# Shaping a minibinder against a Paenibacillus DUF1617 protein

A tyrosine on a loop marks one end of this site on the target, a DUF1617 family protein from Paenibacillus. Beside it run helices that mix hydrophobic and charged side chains.

Target sequence: MKIYNHQLEKLIVFLHSLELERKDSRMRTRFKNLLIDKLQTVMDETVEINKQYIAHDENNQPIKENGDYLIKDNVKRVADINELMNEAYEVPQDINNREMLLSIKDSVLNHSPATFKGDEADTYDMVCELVEQIEYE

Starting binder, 70 residues: MLKFFLGYKPDGGNIHADLAYIKVLHVAKFYREVGGDTEELERALEEMDEAFRNKDYKRVLEIRDAVFKQ

Backbone model:
């Protein structure tokens, strides 16, 4: 199951919103916590990228203008961030994840709200495409 | 281990507040990494911790918005 880094936050929020029973709720919480851990790792990597693009004065101190740090090549910084956000997190469809991933697929497809509007509908479409990758034989 | 590097444990009451805290935490990490002054951001994180203890999730989001408004 491939999840692009830019999809992590919306997936986390969507999974949290589901009203689930007993075991399905535990599986959702387990998966949500894995996704939150990955999100924090991705955000740590953005910190490392942004460090590379901070302008420094002659005393090697970060330069601030109007309360913001001065960026010494914002086009390239944004490109590096976009490259990171387009990288995939692979959740293996193995024996250990079978119960959790099958529970997530069922919960998203069969235990979500009956109707969605606006941004919520776009988020649901994205989450459905993600869970439809789950194919245990 | 330093207190603001221990990470935040979600309390499960509000996912948006949890995510807001994580985002402010990473701004503080960035300022620390570049040798900037982290005092205001550490104070913001402490105020968010207090707001979580009071289950005042609206206050958590307001603190996040104040950090990112500039």
């Amino acid at each position: 199951m491939k999840i692009y880094n830019h999809q992590l936050e919306k997936l986390i929020v969507f999974l949290h919103s589901l009203e689930l029973e007993r075991k399905d709720s535990r599986m959702r919480t387990r998966f949500k916590n894995l996704l939150i851990d990955k999100l924090q790792t991705v955000m740590d990597e953005t910190v490392e990228i942004n460090k590379q693009y901070i302008a420094h004065d002659e005393n090697n101190q970060p330069i601030k203008e109007n309360g913001d740090y001065l960026i010494k090549d914002n086009v390239k910084r944004v490109a590096d961030i976009n490259e990171l956000m387009n990288e995939a997190y692979e959740v293996p469809q193995d024996i250990n994840n079978r119960e959790m991933l099958l529970s997530i697929k069922d919960s998203v497809l069969n235990h979500s709200p009956a109707t969605f509007k606006g941004d919520e509908a776009d988020t649901y479409d994205m989450v459905c495409e993600l869970v439809e990758q789950i194919e245990y034989e | 281990m330093l207190k603001f590097f221990l990470g935040y444990k979600p309390d499960g009451g509000n996912i948006h507040a949890d995510l807001a805290y994580i985002k402010v935490l990473h701004v503080a990490k960035f300022y620390r990494e570049v040798g900037g002054d982290t005092e205001e951001l550490e104070r913001a994180l402490e105020e968010m911790d207090e707001a979580f203890r009071n289950k005042d999730y609206k206050r958590v989001l307001e603190i996040r918005d104040a950090v990112f408004k500039q």

The binder lays its first helix across the site, from Ile15, which rests on target Ile12, Val13 and His16, to Val34, which meets target Tyr69. All structures and binding outcomes here are computed, not measured. Each mutant is made from, and compared with, the best design so far, called the working design.

## 1. I15R+H26N

Were the binder to take on I15R+H26N, the predicted result would be a large loss of binding. Binder Ile15 covers the patch around target Ile12, while binder His26 lies against target Met43 and hydrogen-bonds to Asp44 and the Gln40 backbone. The mutant cannot be placed reliably, and neither change can be blamed alone.

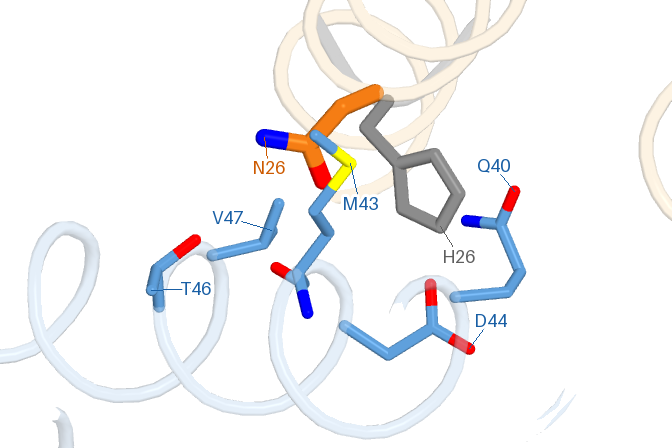
H26N, with the old side chain gray, the new one orange, and target Gln40, Met43, Asp44, Thr46 and Val47 blue. Dashes in these pictures mark polar contacts in a single prediction; only those that persist from model to model count as bonds in the text.

## 2. H26Q

H26Q is a predicted loss for binding. Glutamine can form hydrogen bonds, but it may be too flexible to settle against target Met43 and Asp44 as the histidine ring does. With no dependable model of the complex, this remains a guess.

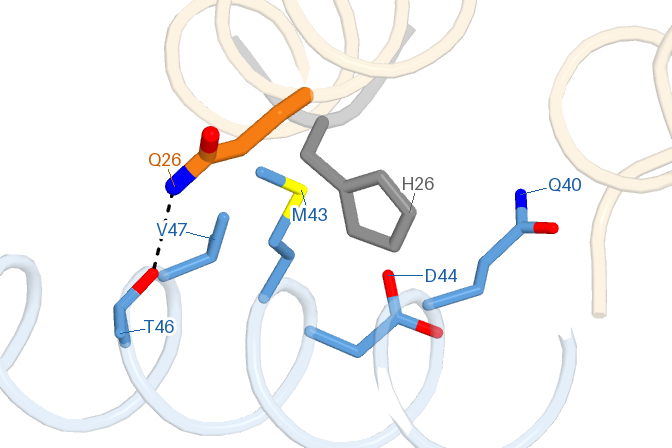
H26Q beside target Gln40, Met43, Asp44, Thr46 and Val47.

## 3. V27K

V27K likely makes a tighter binder than the working design, by prediction. Binder Val27 has no consistent partner, whereas lysine reaches target Asp68 and forms a salt bridge. Binder Tyr31 also gains contact with target Lys64 and a hydrogen bond to the Gly67 backbone, suggesting that the charge pair helps secure this loop. V27K is carried forward.

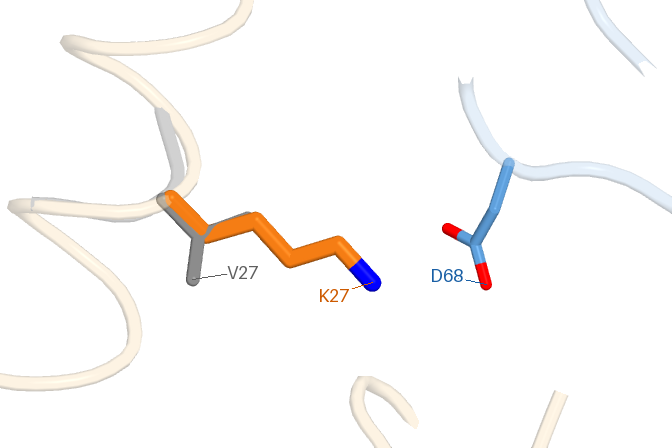
V27K with target Asp68.

## 4. D37R

Assuming the binder acquires D37R, the complex is expected to be less stable. Asp37, in a binder loop, only grazes target Tyr69, and arginine finds no lasting partner. The nearby binder backbone gains hydrogen bonds to Tyr69, but Lys27 loses its bridge to target Asp68, and Tyr31 lets go of target Lys64 and Gly67. The cost therefore seems indirect.

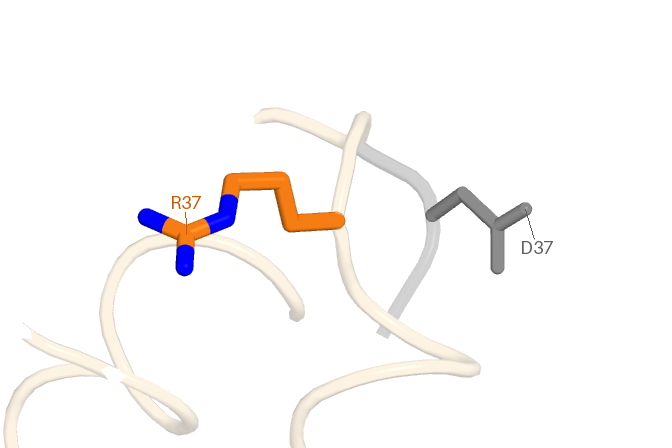
D37R, with the old binder laid onto the new pose and no target residue near enough to draw.

## 5. V34S

Due to V34S, the modelled interaction is undermined. Binder Val34 touches target Lys51 and Tyr69, while the smaller, polar serine keeps only Tyr69. The bridge from binder Lys27 to target Asp68 also disappears. This end of the helix probably benefits from a hydrophobic side chain.

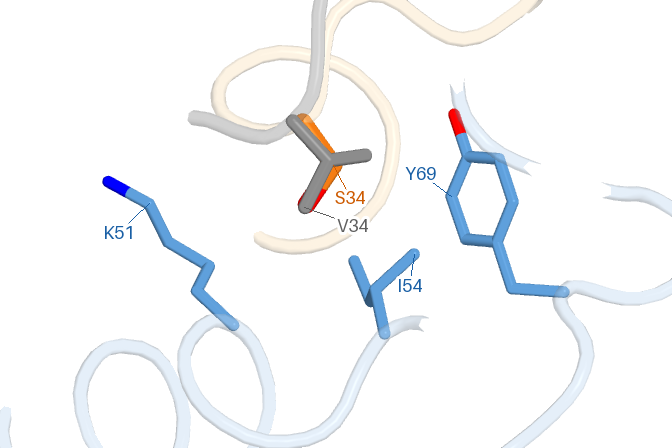
V34S among target Lys51, Ile54 and Tyr69.

## 6. F30W

Owing to F30W, the predicted complex weakens greatly. Binder Phe30 sits against target Val47, Asn50, Ile54 and Tyr69. Tryptophan trades Tyr69 for Lys51, and binder Tyr31 loses touch with target Lys64. The larger ring may be too bulky to fit without displacing its neighbours.

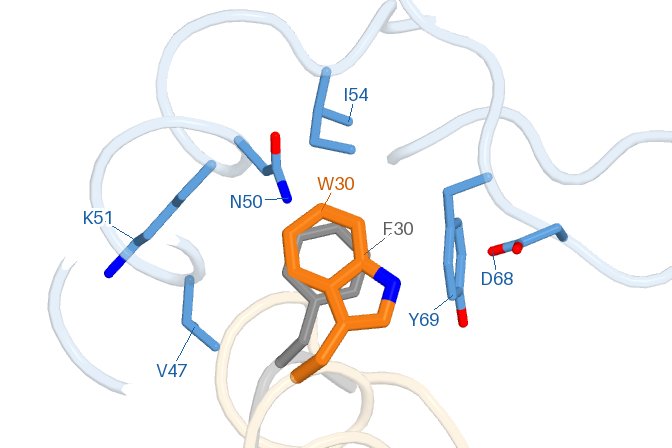
F30W among target Val47, Asn50, Lys51, Ile54, Asp68 and Tyr69.

## 7. K29E

Were the binder to take on K29E, the result would be a steep drop in predicted binding. Binder Lys29 forms a salt bridge with target Asp44, and glutamate puts a negative charge beside that same carboxylate. Exchanging attraction for repulsion is the likely cause.

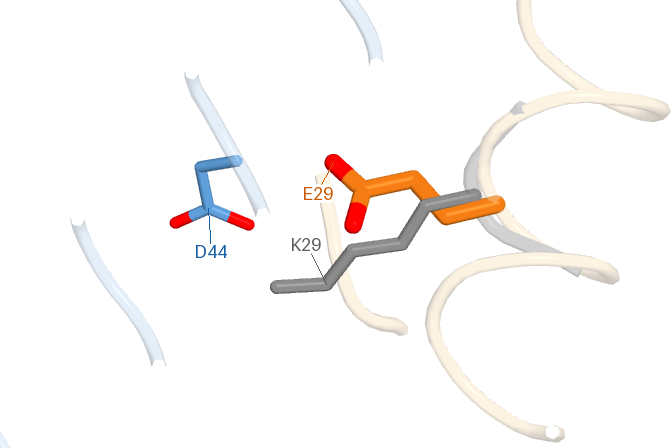
K29E with target Asp44.

## 8. G36M

G36M is a large loss for computed binding. Gly36, in the binder loop, only brushes target Tyr69, and methionine makes fuller contact. However, binder Lys27 and Tyr31 lose the same links to the target loop as with D37R. The small size or backbone freedom of glycine may be what allows those links to form.

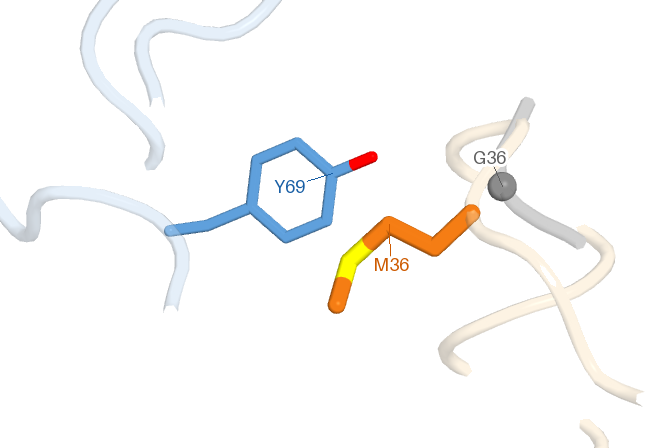
G36M with target Tyr69.

## 9. P10V+K27R+Y31P

P10V+K27R+Y31P is predicted to make a far looser binder. In the working design, Pro10 touches target Ile36, Lys27 pairs with target Asp68, and Tyr31 lies against target Lys64 and Tyr69 while hydrogen-bonding to Gly67 and Asp68. The mutant has no trustworthy placement. Proline at 31 is a plausible culprit, since it removes the ring and tends to break helices, but its effect is not isolated.

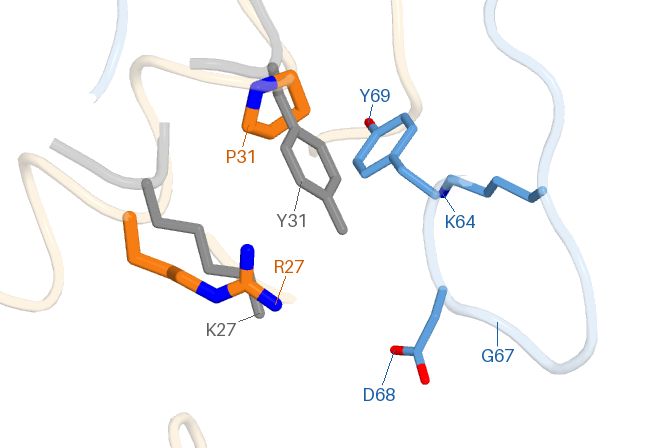
Y31P and K27R beside target Lys64, Gly67, Asp68 and Tyr69.

## 10. P10G

Assuming the binder acquires P10G, the modelled complex will be about as stable as before. The binder loop gives up its contact with target Ile36, while the backbone of binder Tyr8 gains a hydrogen bond to target Gln40. These may offset each other, or both may matter little. The change is not kept.

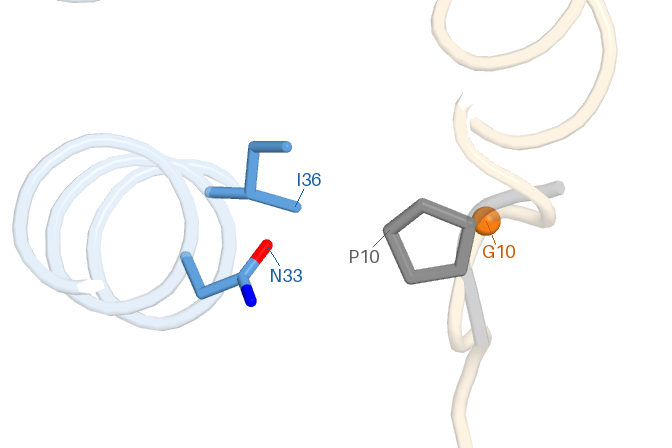
P10G near target Asn33 and Ile36.

## 11. E39S

With E39S, the predicted interaction is essentially undisturbed. Position 39 lies on the binder's second helix, where neither glutamate nor serine engages the target consistently. The working design keeps its glutamate.

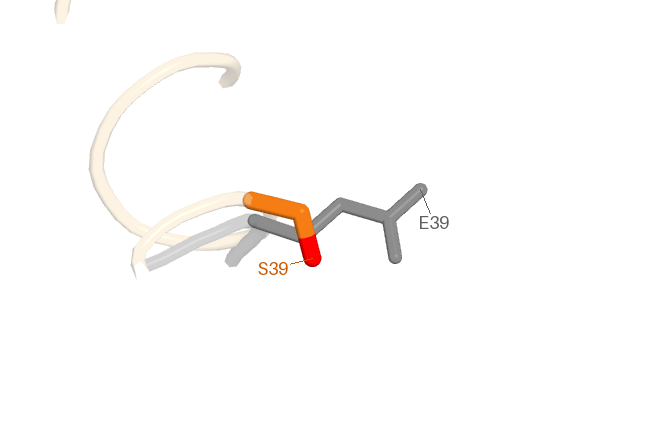
E39S, with no target residue close enough to show.

## 12. F30L

Owing to F30L, the computed complex strengthens. Leucine keeps target Val47 and Asn50, adds Lys51, and releases Ile54 and Tyr69. Binder Val34 moves from Tyr69 onto target Ile54 and Pro62, and binder His26 gains target Val47. Together with the tryptophan result, this suggests that a smaller hydrophobic residue lets the helix seat better. F30L is carried forward.

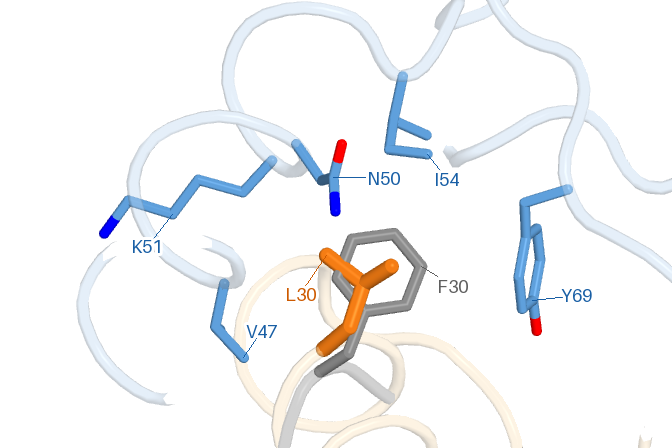
F30L among target Val47, Asn50, Lys51, Ile54 and Tyr69.

## 13. I22M+T38D

Were the binder to take on I22M+T38D, the expected result would be improved binding. Binder Ile22 rests on target Gln40 and Met43, and the longer methionine reaches Leu39. In the binder loop, aspartate replaces an unengaged threonine and forms a salt bridge with target Lys64. Binder Tyr31 also regains Lys64 and hydrogen-bonds to the target Tyr69 backbone. Either change could be responsible, and both are kept.

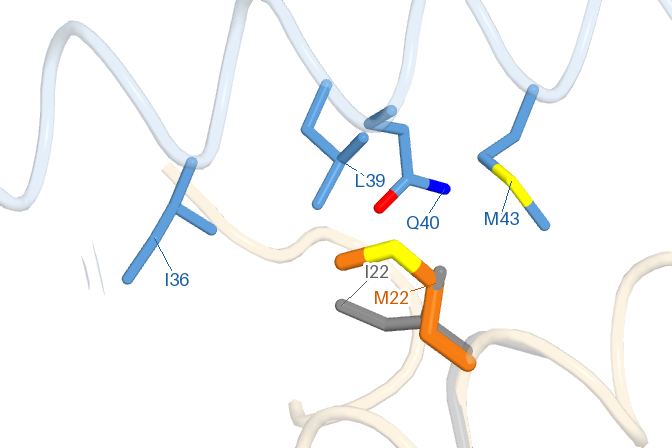
I22M beside target Ile36, Leu39, Gln40 and Met43.

## 14. P10K+L25K+H26V

P10K+L25K+H26V is a predicted gain for binding. Binder positions 10 and 25 have no stable target contact before or after. Valine at 26 keeps target Met43 but gives up Val47 and the hydrogen bond to Asp44, while binder Lys29 picks up Val47. That hydrogen bond is evidently dispensable here, although the contacts do not explain the gain or assign it to one change. All three enter the working design.

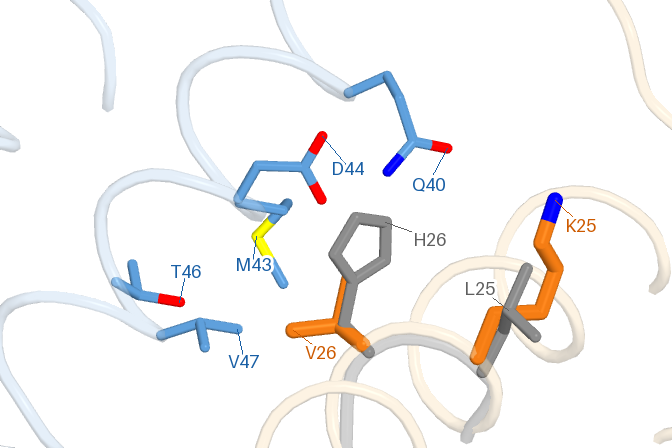
H26V and L25K with target Gln40, Met43, Asp44, Thr46 and Val47.

## 15. E33Q+D38Q

E33Q+D38Q likely loosens the binder, according to the prediction. Glutamine at 33 relieves a like-charge approach to target Glu48, but reduces the salt bridge with target Lys51 to a hydrogen bond. Glutamine at 38 loses the bridge to target Lys64. The charge pairs, taken together, seem worth more than that relief and the new backbone hydrogen bonds from the binder loop.

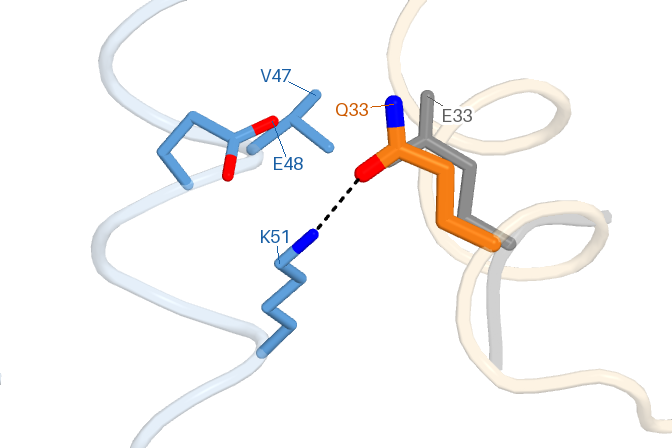
E33Q beside target Val47, Glu48 and Lys51.

## 16. L6F

Assuming the binder acquires L6F, the complex is computed to be less stable. Neither residue at this binder loop position holds a target contact. Binder Tyr31 loses its hydrogen bond to the target Tyr69 backbone, but the contacts do not show how position 6 would cause that.

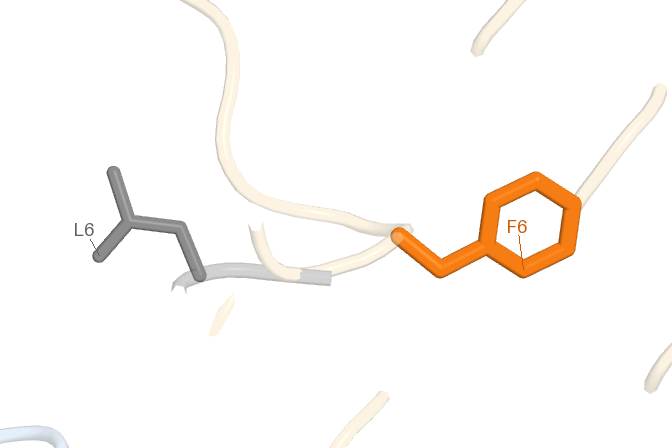
L6F, with the old binder overlaid on the new pose and no target residue within drawing range.

## 17. E33S+V34F

Due to E33S+V34F, the predicted interaction is undermined. Serine at binder position 33 still touches target Lys51 but cannot form the salt bridge. Phenylalanine at 34 retains target Ile54, Pro62 and Tyr69 and adds Lys51. The lost charge, the extra bulk or both may account for the decline.

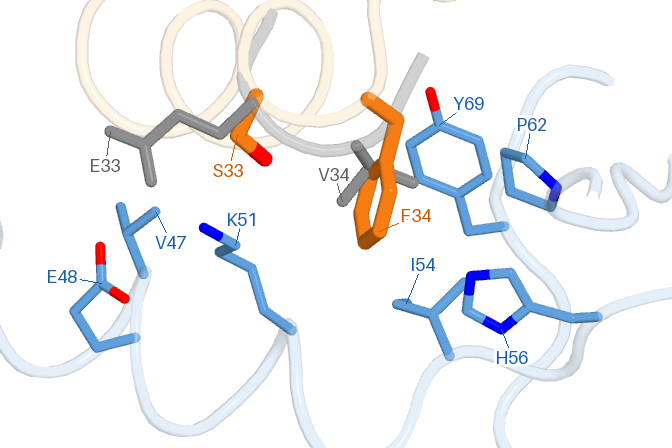
V34F and E33S with target residues including Glu48, Lys51, Ile54, Pro62 and Tyr69.

## 18. L30P

Owing to L30P, the modelled complex weakens sharply. Proline touches target Val47, Asn50 and Lys51 as leucine does, but the binder shifts, parting its Lys27 from target Asp68 and its Tyr31 from target Lys64. Proline lacks the backbone amide hydrogen that a helix relies on, so distortion is a likely explanation.

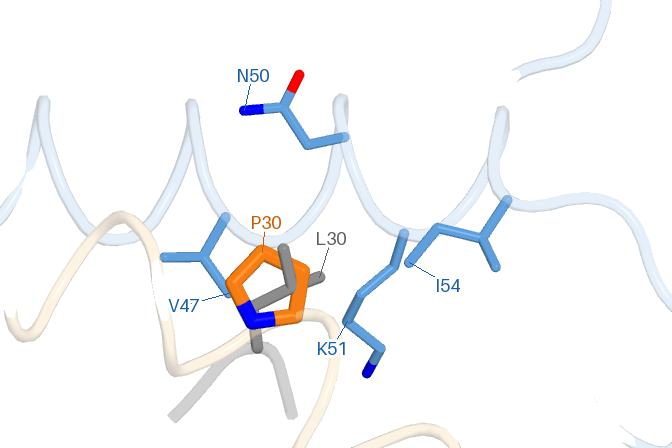
L30P among target Val47, Asn50, Lys51 and Ile54.

## 19. L19G+V34L

Were the binder to take on L19G+V34L, the result would be a severe loss of predicted binding. Binder Leu19 lies against target Glu9, and binder Val34 against target Ile54, Pro62 and Tyr69. No reliable arrangement emerges for the mutant. Glycine removes a side chain and may destabilize the helix, while leucine may fit poorly at 34, but the effects cannot be separated.

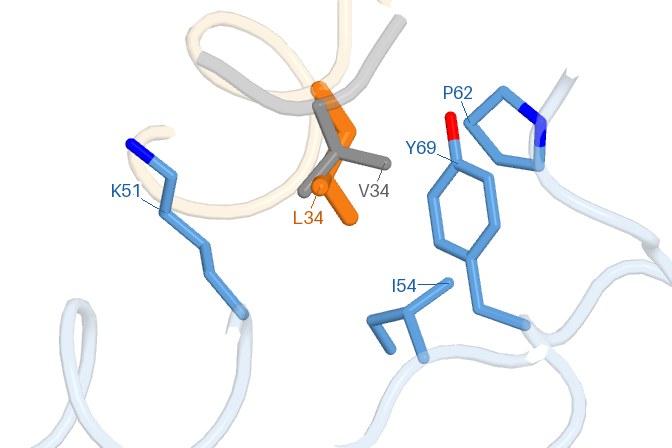
V34L among target Lys51, Ile54, Pro62 and Tyr69.

## The final design

The best design overall is mutant 14, which carries P10K+I22M+L25K+H26V+V27K+F30L+T38D. Its predicted binding is far better than that of the starting binder, and its interface is modelled with confidence.

Final sequence: MLKFFLGYKKDGGNIHADLAYMKVKVKAKLYREVGGDDEELERALEEMDEAFRNKDYKRVLEIRDAVFKQ

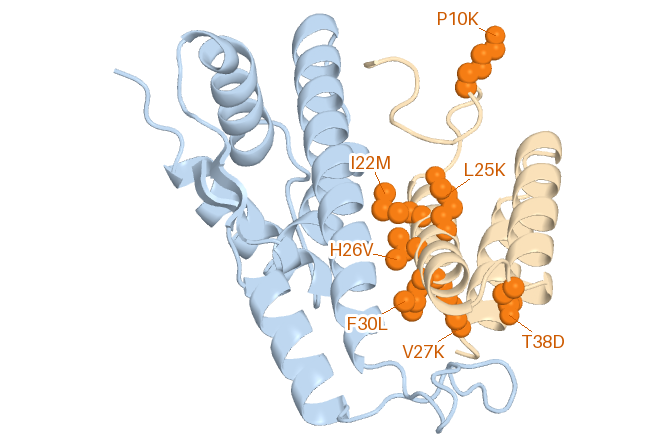
The whole final complex, with the target pale blue, the binder pale orange, and side chains that differ from the start as orange spheres.

## What this target wants

The predictions favor an unbroken helix with a hydrophobic face. Binder Ile15, Leu19, Met22 and Val26 cover target Ile12, Glu9, Leu39 and Met43 respectively, although their individual contributions are not isolated. Position 30 does best with leucine against target Val47, Asn50 and Lys51, and valine suits position 34 beside target Ile54, Pro62 and Tyr69. Binder Tyr31 offers the target loop both a ring and hydrogen bonds.

They also favor complementary charges around that face. The clearest cases are binder Lys27 opposite target Asp68 and binder Lys29 opposite target Asp44. Acidic residues at 33 and 38, facing target Lys51 and Lys64, have support only from combined changes.

The predictions disfavor a negative charge at 29, tryptophan at 30, glutamine at 26, serine at 34 and proline within the contact helix. They also favor leaving binder Gly36 and Asp37 in place, since the larger residues tried there cost the binder part of its hold on the target loop.